Reading a nanobody interface, one edit at a time

The surface this nanobody covers is largely helical: a hydrophobic patch, bordered by acidic side chains, that leads into a loop near the C terminus. It belongs to a DUF2007 domain-containing protein from Atribacterota.

Target sequence: MDYQTVKLAQNNIEAELIKGFLEAEGINVILKPSTQPYGGIAYFGDTGPIEVQVKENQVLQAKSIIHDMEIKPVE

Starting nanobody: QLQLVESGGGLVQAGGSLRLSCTASGSYSLIGWFRQGPGKEREFVAVIIVGKGRTYYVDSVKGRFTISRDNAKNTLYLQMNSLKSEDTAVYYCAAFEYRGGKLTPYWGKGTRVTVSS

The predicted pose of the binder on its target:
């Protein structure tokens, strides 16, 4: 079963939050740091973008949970 | 502007309990608690997805800490039971929203919790 990227997290905090919510729903998660510098200065001494990867058969469920994290409640 | 005000920190004996509160003005999609112990990196403790009420806890606090939210009061709580010396830290309330596809954190000033042996 191949892993696929469902989100490119901008830092470790975002990556760990997504991983935590996905794992709470029984989704297996791999966090993979980006292998290429992006935006120059942002990667010197800081964590760069991190790929959030899940098993192929859990991609749709993972994206649904990530979407819920992105929705801002009306109020 | 989103503002976060924590309260409830203090000195407590190991095995004891403490309840933290955070009042959060504004709108956000995620809210939770982070902590930073002496000489350590800041780590998450518990987080809620506000719209769906989904929660996640770091393994070291599962079964001992409970996060909850009073929607009417815009107040987040962390009930901390069976406290251990390793729970000693400054506890931060944090809210998050996506701005331009980027998860943007808003931090409180923190409240100190000291667990004595």
């Amino acid at each position: 079963m191949d892993y696929q990227t469902v989100k490119l997290a901008q830092n470790n905090i975002e990556a760990e939050l997504i991983k935590g919510f996905l794992e709470a729903e029984g989704i297996n998660v791999i966090l993979k740091p980006s292998t290429q510098p992006y935006g120059g200065i942002a990667y010197f001494g800081d964590t760069g973008p991190i790929e959030v990867q899940v098993k192929e058969n859990q991609v749709l469920q993972a994206k649904s949970i990530i979407h819920d994290m992105e929705i801002k409640p009306v109020e | 502007q989103l503002q976060l005000v924590e309260s409830g920190g203090g000195l407590v004996q190991a095995g004891g309990s403490l309840r933290l509160s955070c009042t959060a003005s504004g709108s956000y999609s995620l809210i939770g608690w982070f902590r930073q112990g002496p000489g350590k990196e800041r780590e998450f403790v518990a987080v809620i997805i506000v719209g769906k009420g989904r929660t996640y806890y770091v393994d070291s606090v599962k079964g001992r800490f409970t996060i909850s939210r009073d929607n009417a009061k815009n107040t987040l709580y962390l009930q901390m039971n069976s406290l251990k010396s390793e729970d000693t830290a400054v506890y931060y309330c944090a809210a998050f929203e996506y701005r331009g596809g980027k998860l943007t954190p808003y931090w409180g000033k923190g409240t100190r919790v000291t667990v004595s042996s």

Every structure and effect on binding here is a computed estimate, presumably reasonable but never measured. Numbering runs sequentially along each chain, not by an antibody scheme.

At the start, binder Leu30, Val47, Ile49 and Tyr56 gather around target Phe21, while binder Phe96 covers target Ile13 and Leu17. Each step edits the best nanobody so far, called the reference, and only an improvement is carried forward.

Problem 1. Binder Lys52 rests against target Asp68. How would Lys52Phe change the interaction?

Solution. It is predicted to weaken it, and no reliable pose emerges. A flexible, positive side chain probably suits this acidic neighbor better than an aromatic ring does.

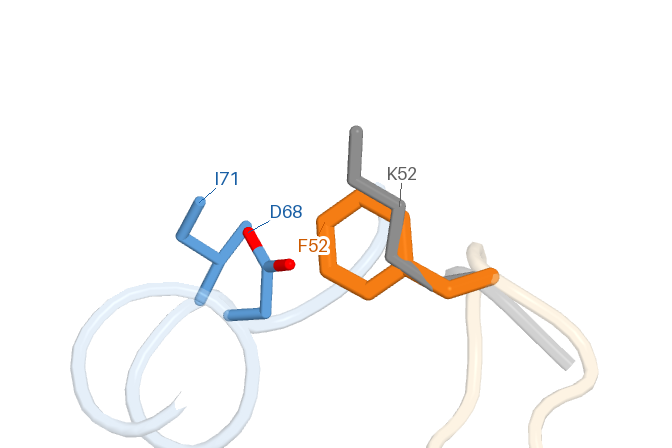
Lys52Phe laid onto the reference pose near target Asp68 and Ile71, with the old side chain gray, the new one orange and target residues blue. Throughout, dashed lines are the polar contacts of just the one model drawn; the text follows the consensus of the predictions, so the two can differ.

Problem 2. Binder Val47 contacts target Phe21, and binder Glu97 grazes target Lys72. Consider Val47Leu/Glu97Trp. Does it raise, lower or preserve binding?

Solution. It lowers predicted binding and leaves the pose uncertain. Both side chains grow, so crowding is plausible, but neither edit can be singled out.

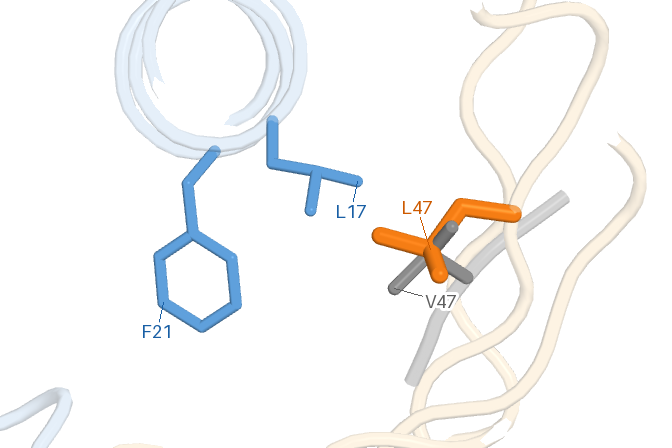
Val47Leu beside target Leu17 and Phe21.

Problem 3. Binder Gly51 just brushes target Pro73. How is binding affected by Gly51Glu?

Solution. Negatively, in the prediction. There is no dependable pose to inspect, though the new carboxylate may be repelled by nearby target Asp68.

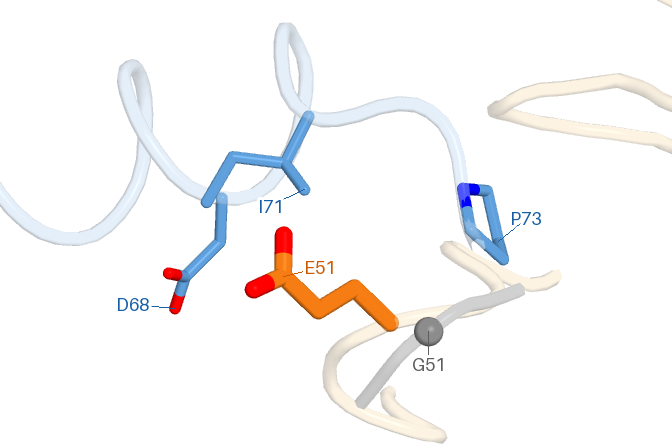
Gly51Glu laid onto the reference pose near target Asp68, Ile71 and Pro73.

Problem 4. Binder Leu30 lies against target Phe21 and Met69. Binder Tyr98 hydrogen-bonds to target Glu14 and packs against Glu14, Met69 and Glu70. Does Leu30Phe/Tyr98Arg hurt binding?

Solution. Yes, predicted binding suffers, and the nanobody cannot be placed with confidence. Arginine might seem suited to two glutamates, but either edit could spoil the existing fit.

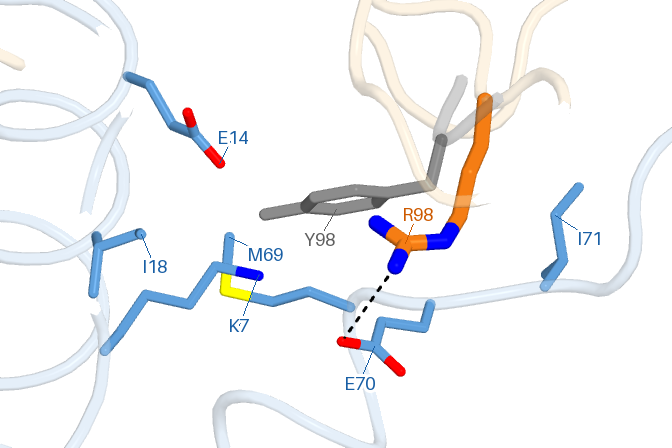
Tyr98Arg among target Glu14, Met69, Glu70 and their neighbors.

Problem 5. Tyr98Leu alone replaces that same ring against target Glu14, Met69 and Glu70. Gain, loss or wash?

Solution. A large predicted loss, with no trustworthy pose. Leucine lacks both the flat ring and the hydroxyl, which suggests that hydrophobicity alone is insufficient here.

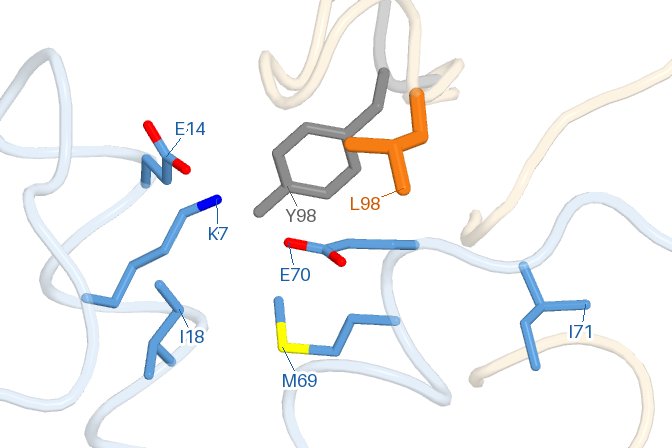
Tyr98Leu laid onto the reference pose near target Glu14, Met69 and Glu70.

Problem 6. Binder Ser29 hydrogen-bonds to the backbone of target Met69, while binder Thr55 has no steady contact. How would Ser29Asp/Thr55Asp change the interaction?

Solution. It is expected to weaken it, and the pose is unresolved. Two added negative charges may suit this acidic surface poorly. The start remains the reference.

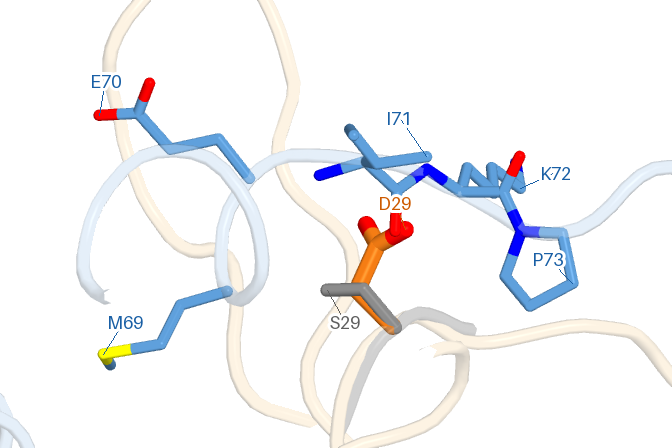
Ser29Asp laid onto the reference pose beside target Met69 through Pro73.

Problem 7. Consider Ser29Asn, at the same contact with the backbone of target Met69. Does it raise, lower or preserve binding?

Solution. It raises predicted binding greatly, and this variant becomes the reference. Asn29 hydrogen-bonds to the backbone of target Asp68, Met69 and Ile71, and leans on Ile71. Its longer amide probably reaches backbone groups that serine cannot. Elsewhere, binder Arg54 gains a salt bridge to target Glu25, while binder Val50 leaves target Pro73.

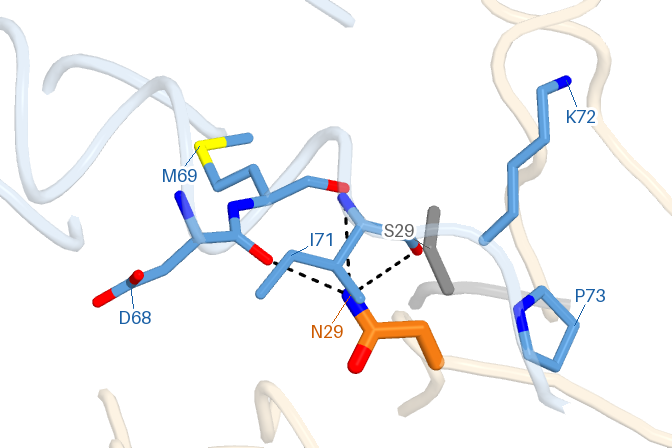
Ser29Asn beside target Asp68, Met69 and Ile71.

Problem 8. Binder Lys52 now touches target Asp68 and Ile71, and binder Tyr98 adds a backbone hydrogen bond with target Lys72 to its earlier contacts. How is binding affected by Lys52Ser/Tyr98Gln?

Solution. Very negatively, as modelled. Ser52 hydrogen-bonds to target Asp68, but Gln98 retains only the packing against target Glu70. New contacts from binder Gly101 to target Lys7 and binder Trp107 to target Ile13 do not compensate. Losing the tyrosine probably matters, given step 5, though Lys52Ser may contribute.

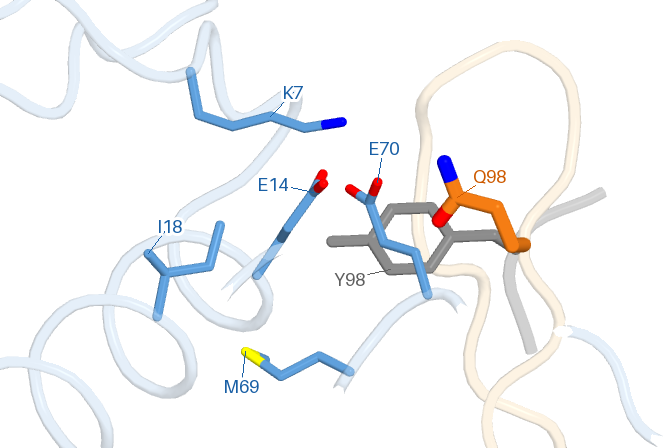
Tyr98Gln near target Lys7, Glu14, Met69 and Glu70.

Problem 9. Lys52Ser/Tyr98Ser replaces the same lysine by target Asp68 and the same tyrosine by target Glu14. Does it hurt binding?

Solution. Yes, computed binding suffers badly. Ser52 touches target Asp68, and Ser98 only target Glu70. Binder Asn29 trades its backbone bond with target Asp68 for one with Glu70 and stops packing against Ile71. A new salt bridge from binder Glu97 to target Lys72 apparently cannot make up for what the smaller side chains give away.

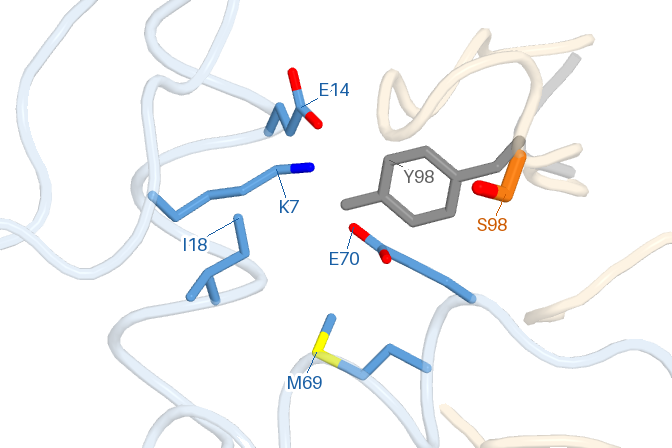
Tyr98Ser near target Glu14, Met69 and Glu70.

Problem 10. Tyr98Trp puts a larger aromatic where tyrosine meets target Glu14, Met69 and Glu70. Gain, loss or wash?

Solution. A predicted loss. Trp98 lies against target Lys7, Glu14 and Glu70 and hydrogen-bonds to the Met69 backbone, but the bonds to Glu14 and Lys72 vanish. Binder Leu30 also loses target Phe21. The larger ring seems to preserve much of the packing without reproducing tyrosine's geometry.

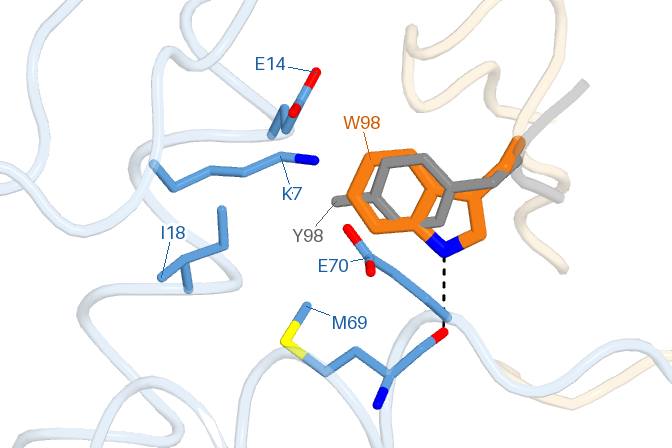
Tyr98Trp among target Lys7, Glu14, Met69 and Glu70.

Problem 11. Binder Ser27 rests on target Pro73, and binder Asn29 bonds to the target backbone at Asp68, Met69 and Ile71. How would Ser27Leu/Asn29Phe change the interaction?

Solution. It is predicted to weaken it severely, leaving no credible pose. A phenyl ring cannot replace the amide's hydrogen bonds, a likely cause, although neither edit is tested alone.

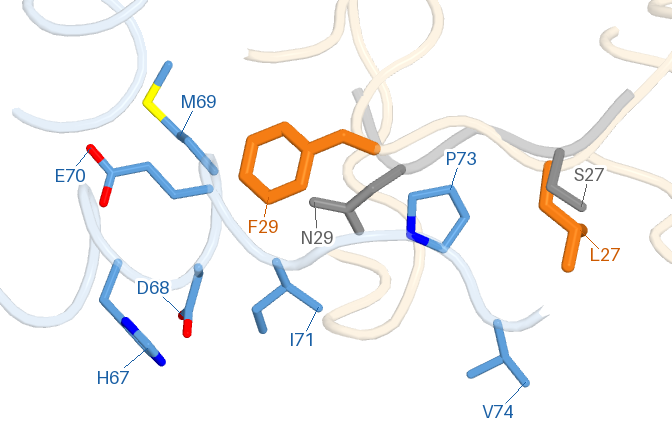
Ser27Leu/Asn29Phe laid onto the reference pose near target Asp68, Met69, Ile71 and Pro73.

Problem 12. Consider Tyr98Gly, which removes the side chain facing target Glu14, Met69 and Glu70. Does it raise, lower or preserve binding?

Solution. It lowers modelled binding sharply. Gly98 merely grazes target Lys72, and the nanobody shifts, rearranging the bonds of its Asn29 and taking its Tyr56 off target Gly20. Tyr98 probably helps set the whole orientation.

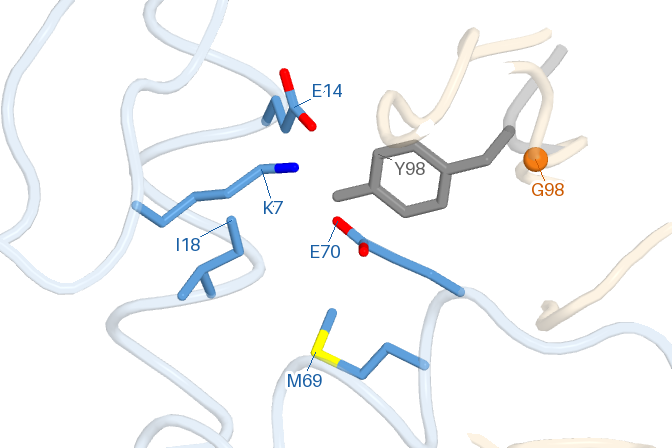
Tyr98Gly near target Glu14, Met69 and Glu70.

Problem 13. Binder Tyr56 covers target Gly20, Phe21 and Ala24. How is binding affected by Tyr56Phe?

Solution. Positively, in the prediction, so the edit joins the reference. Phe56 keeps target Gly20 and Phe21 and exchanges Ala24 for Leu17. Without its hydroxyl, the ring may settle better on this nonpolar helix face. Binder Val50 regains target Pro73, while binder Asn29 now bonds to the backbone of target Met69 and Glu70 and touches Lys72.

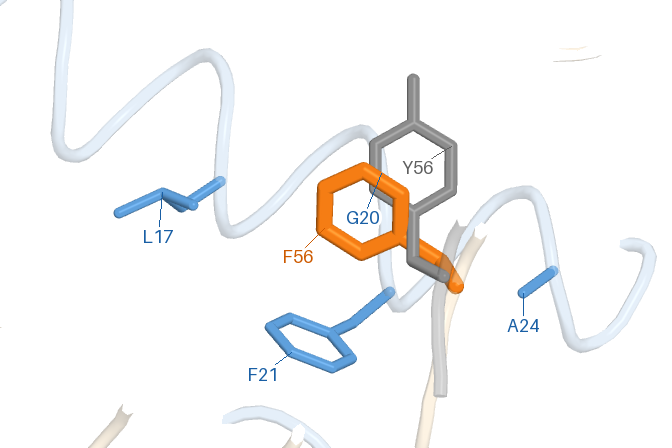
Tyr56Phe beside target Leu17, Gly20, Phe21 and Ala24.

Problem 14. Binder Tyr28 only skims target Lys72 and Pro73, and binder Gly51 hardly reaches that proline. Does Tyr28Ser/Gly51Ile hurt binding?

Solution. No, it is predicted to help, and both edits enter the reference. Ile51 packs against target Ile71, while Ser28 barely meets Pro73. Binder Ser27 gains contact with target Pro73, and binder Asn29 switches its bonds to the backbone of target Asp68 and Ile71. The new hydrophobic contact is a plausible reason, but the two edits are not separated.

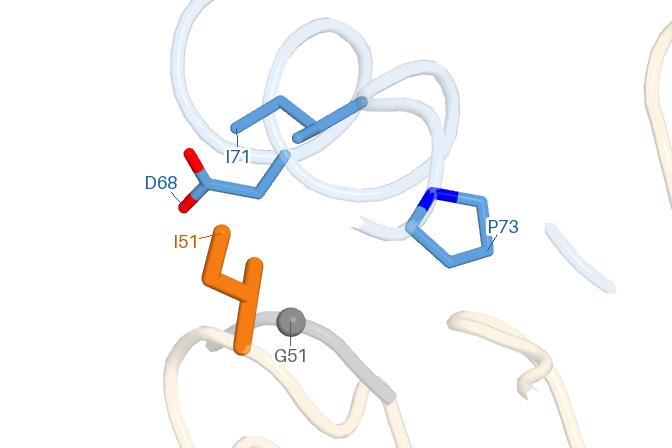
Gly51Ile near target Asp68, Ile71 and Pro73.

Problem 15. Binder Arg54 lies against target Phe21 and Ile65 and forms salt bridges with Glu25 and Asp68. A quick check on Arg54Asn: gain, loss or wash?

Solution. About a wash, as computed, so the reference keeps arginine. Asn54 still touches target Phe21 and hydrogen-bonds to Glu25. The salt bridges may add little once the cost of shedding water is paid.

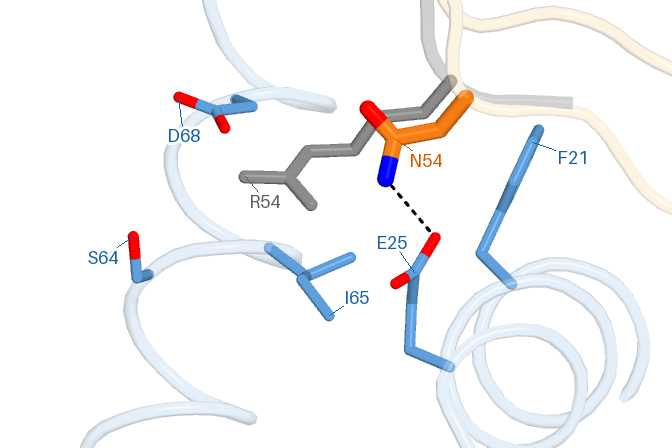
Arg54Asn among target Phe21, Glu25, Ile65 and Asp68.

Problem 16. Binder Asn29 bonds to the backbone of target Asp68 and Ile71. How would Asn29Asp change the interaction?

Solution. It is expected to weaken it greatly, and no reliable pose remains. Aspartate has nearly the same shape, but its charged side chain cannot donate hydrogen bonds, which the target's backbone carbonyls probably require.

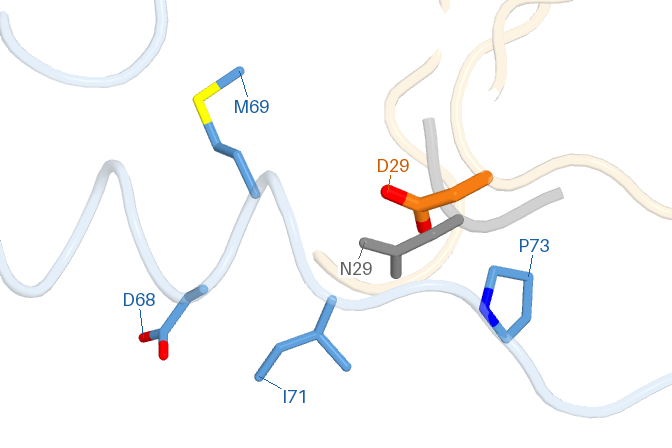
Asn29Asp laid onto the reference pose near target Asp68, Met69, Ile71 and Pro73.

The best design overall comes from step 14 and carries Tyr28Ser/Ser29Asn/Gly51Ile/Tyr56Phe. It ranks far above the start in predicted binding, and its interface is modelled with confidence.

Final nanobody: QLQLVESGGGLVQAGGSLRLSCTASGSSNLIGWFRQGPGKEREFVAVIIVIKGRTFYVDSVKGRFTISRDNAKNTLYLQMNSLKSEDTAVYYCAAFEYRGGKLTPYWGKGTRVTVSS

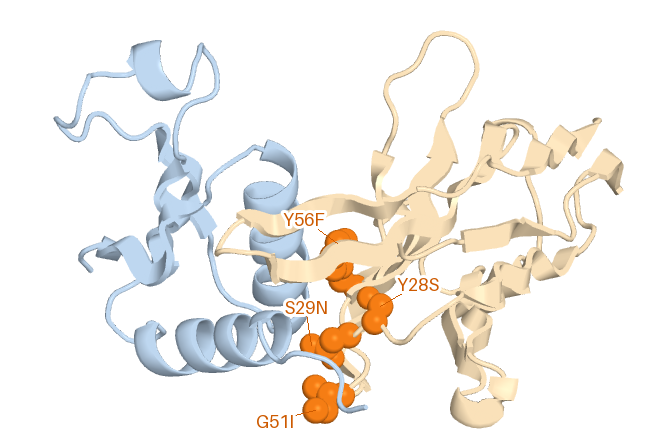
The final complex, with the target pale blue, the binder pale orange and side chains that differ from the start as orange spheres.

What, then, does this target want? The predictions favor asparagine at binder position 29, a neutral donor facing the target backbone from Asp68 to Ile71, and tyrosine at 98, combining ring packing with a hydrogen bond to target Glu14. They favor a nonpolar cover over target Ile13, Leu17, Phe21 and Met69, supplied by binder Leu30, Val47, Ile49, Phe96 and Phe56, the last preferred to tyrosine. Binder Ile51, against target Ile71, is favored together with Ser28, while position 54 accepts arginine or asparagine about equally.

The predictions disfavor acidic side chains at binder positions 29 and 51, phenylalanine in place of Lys52, and every tested replacement of Tyr98, whether smaller or larger.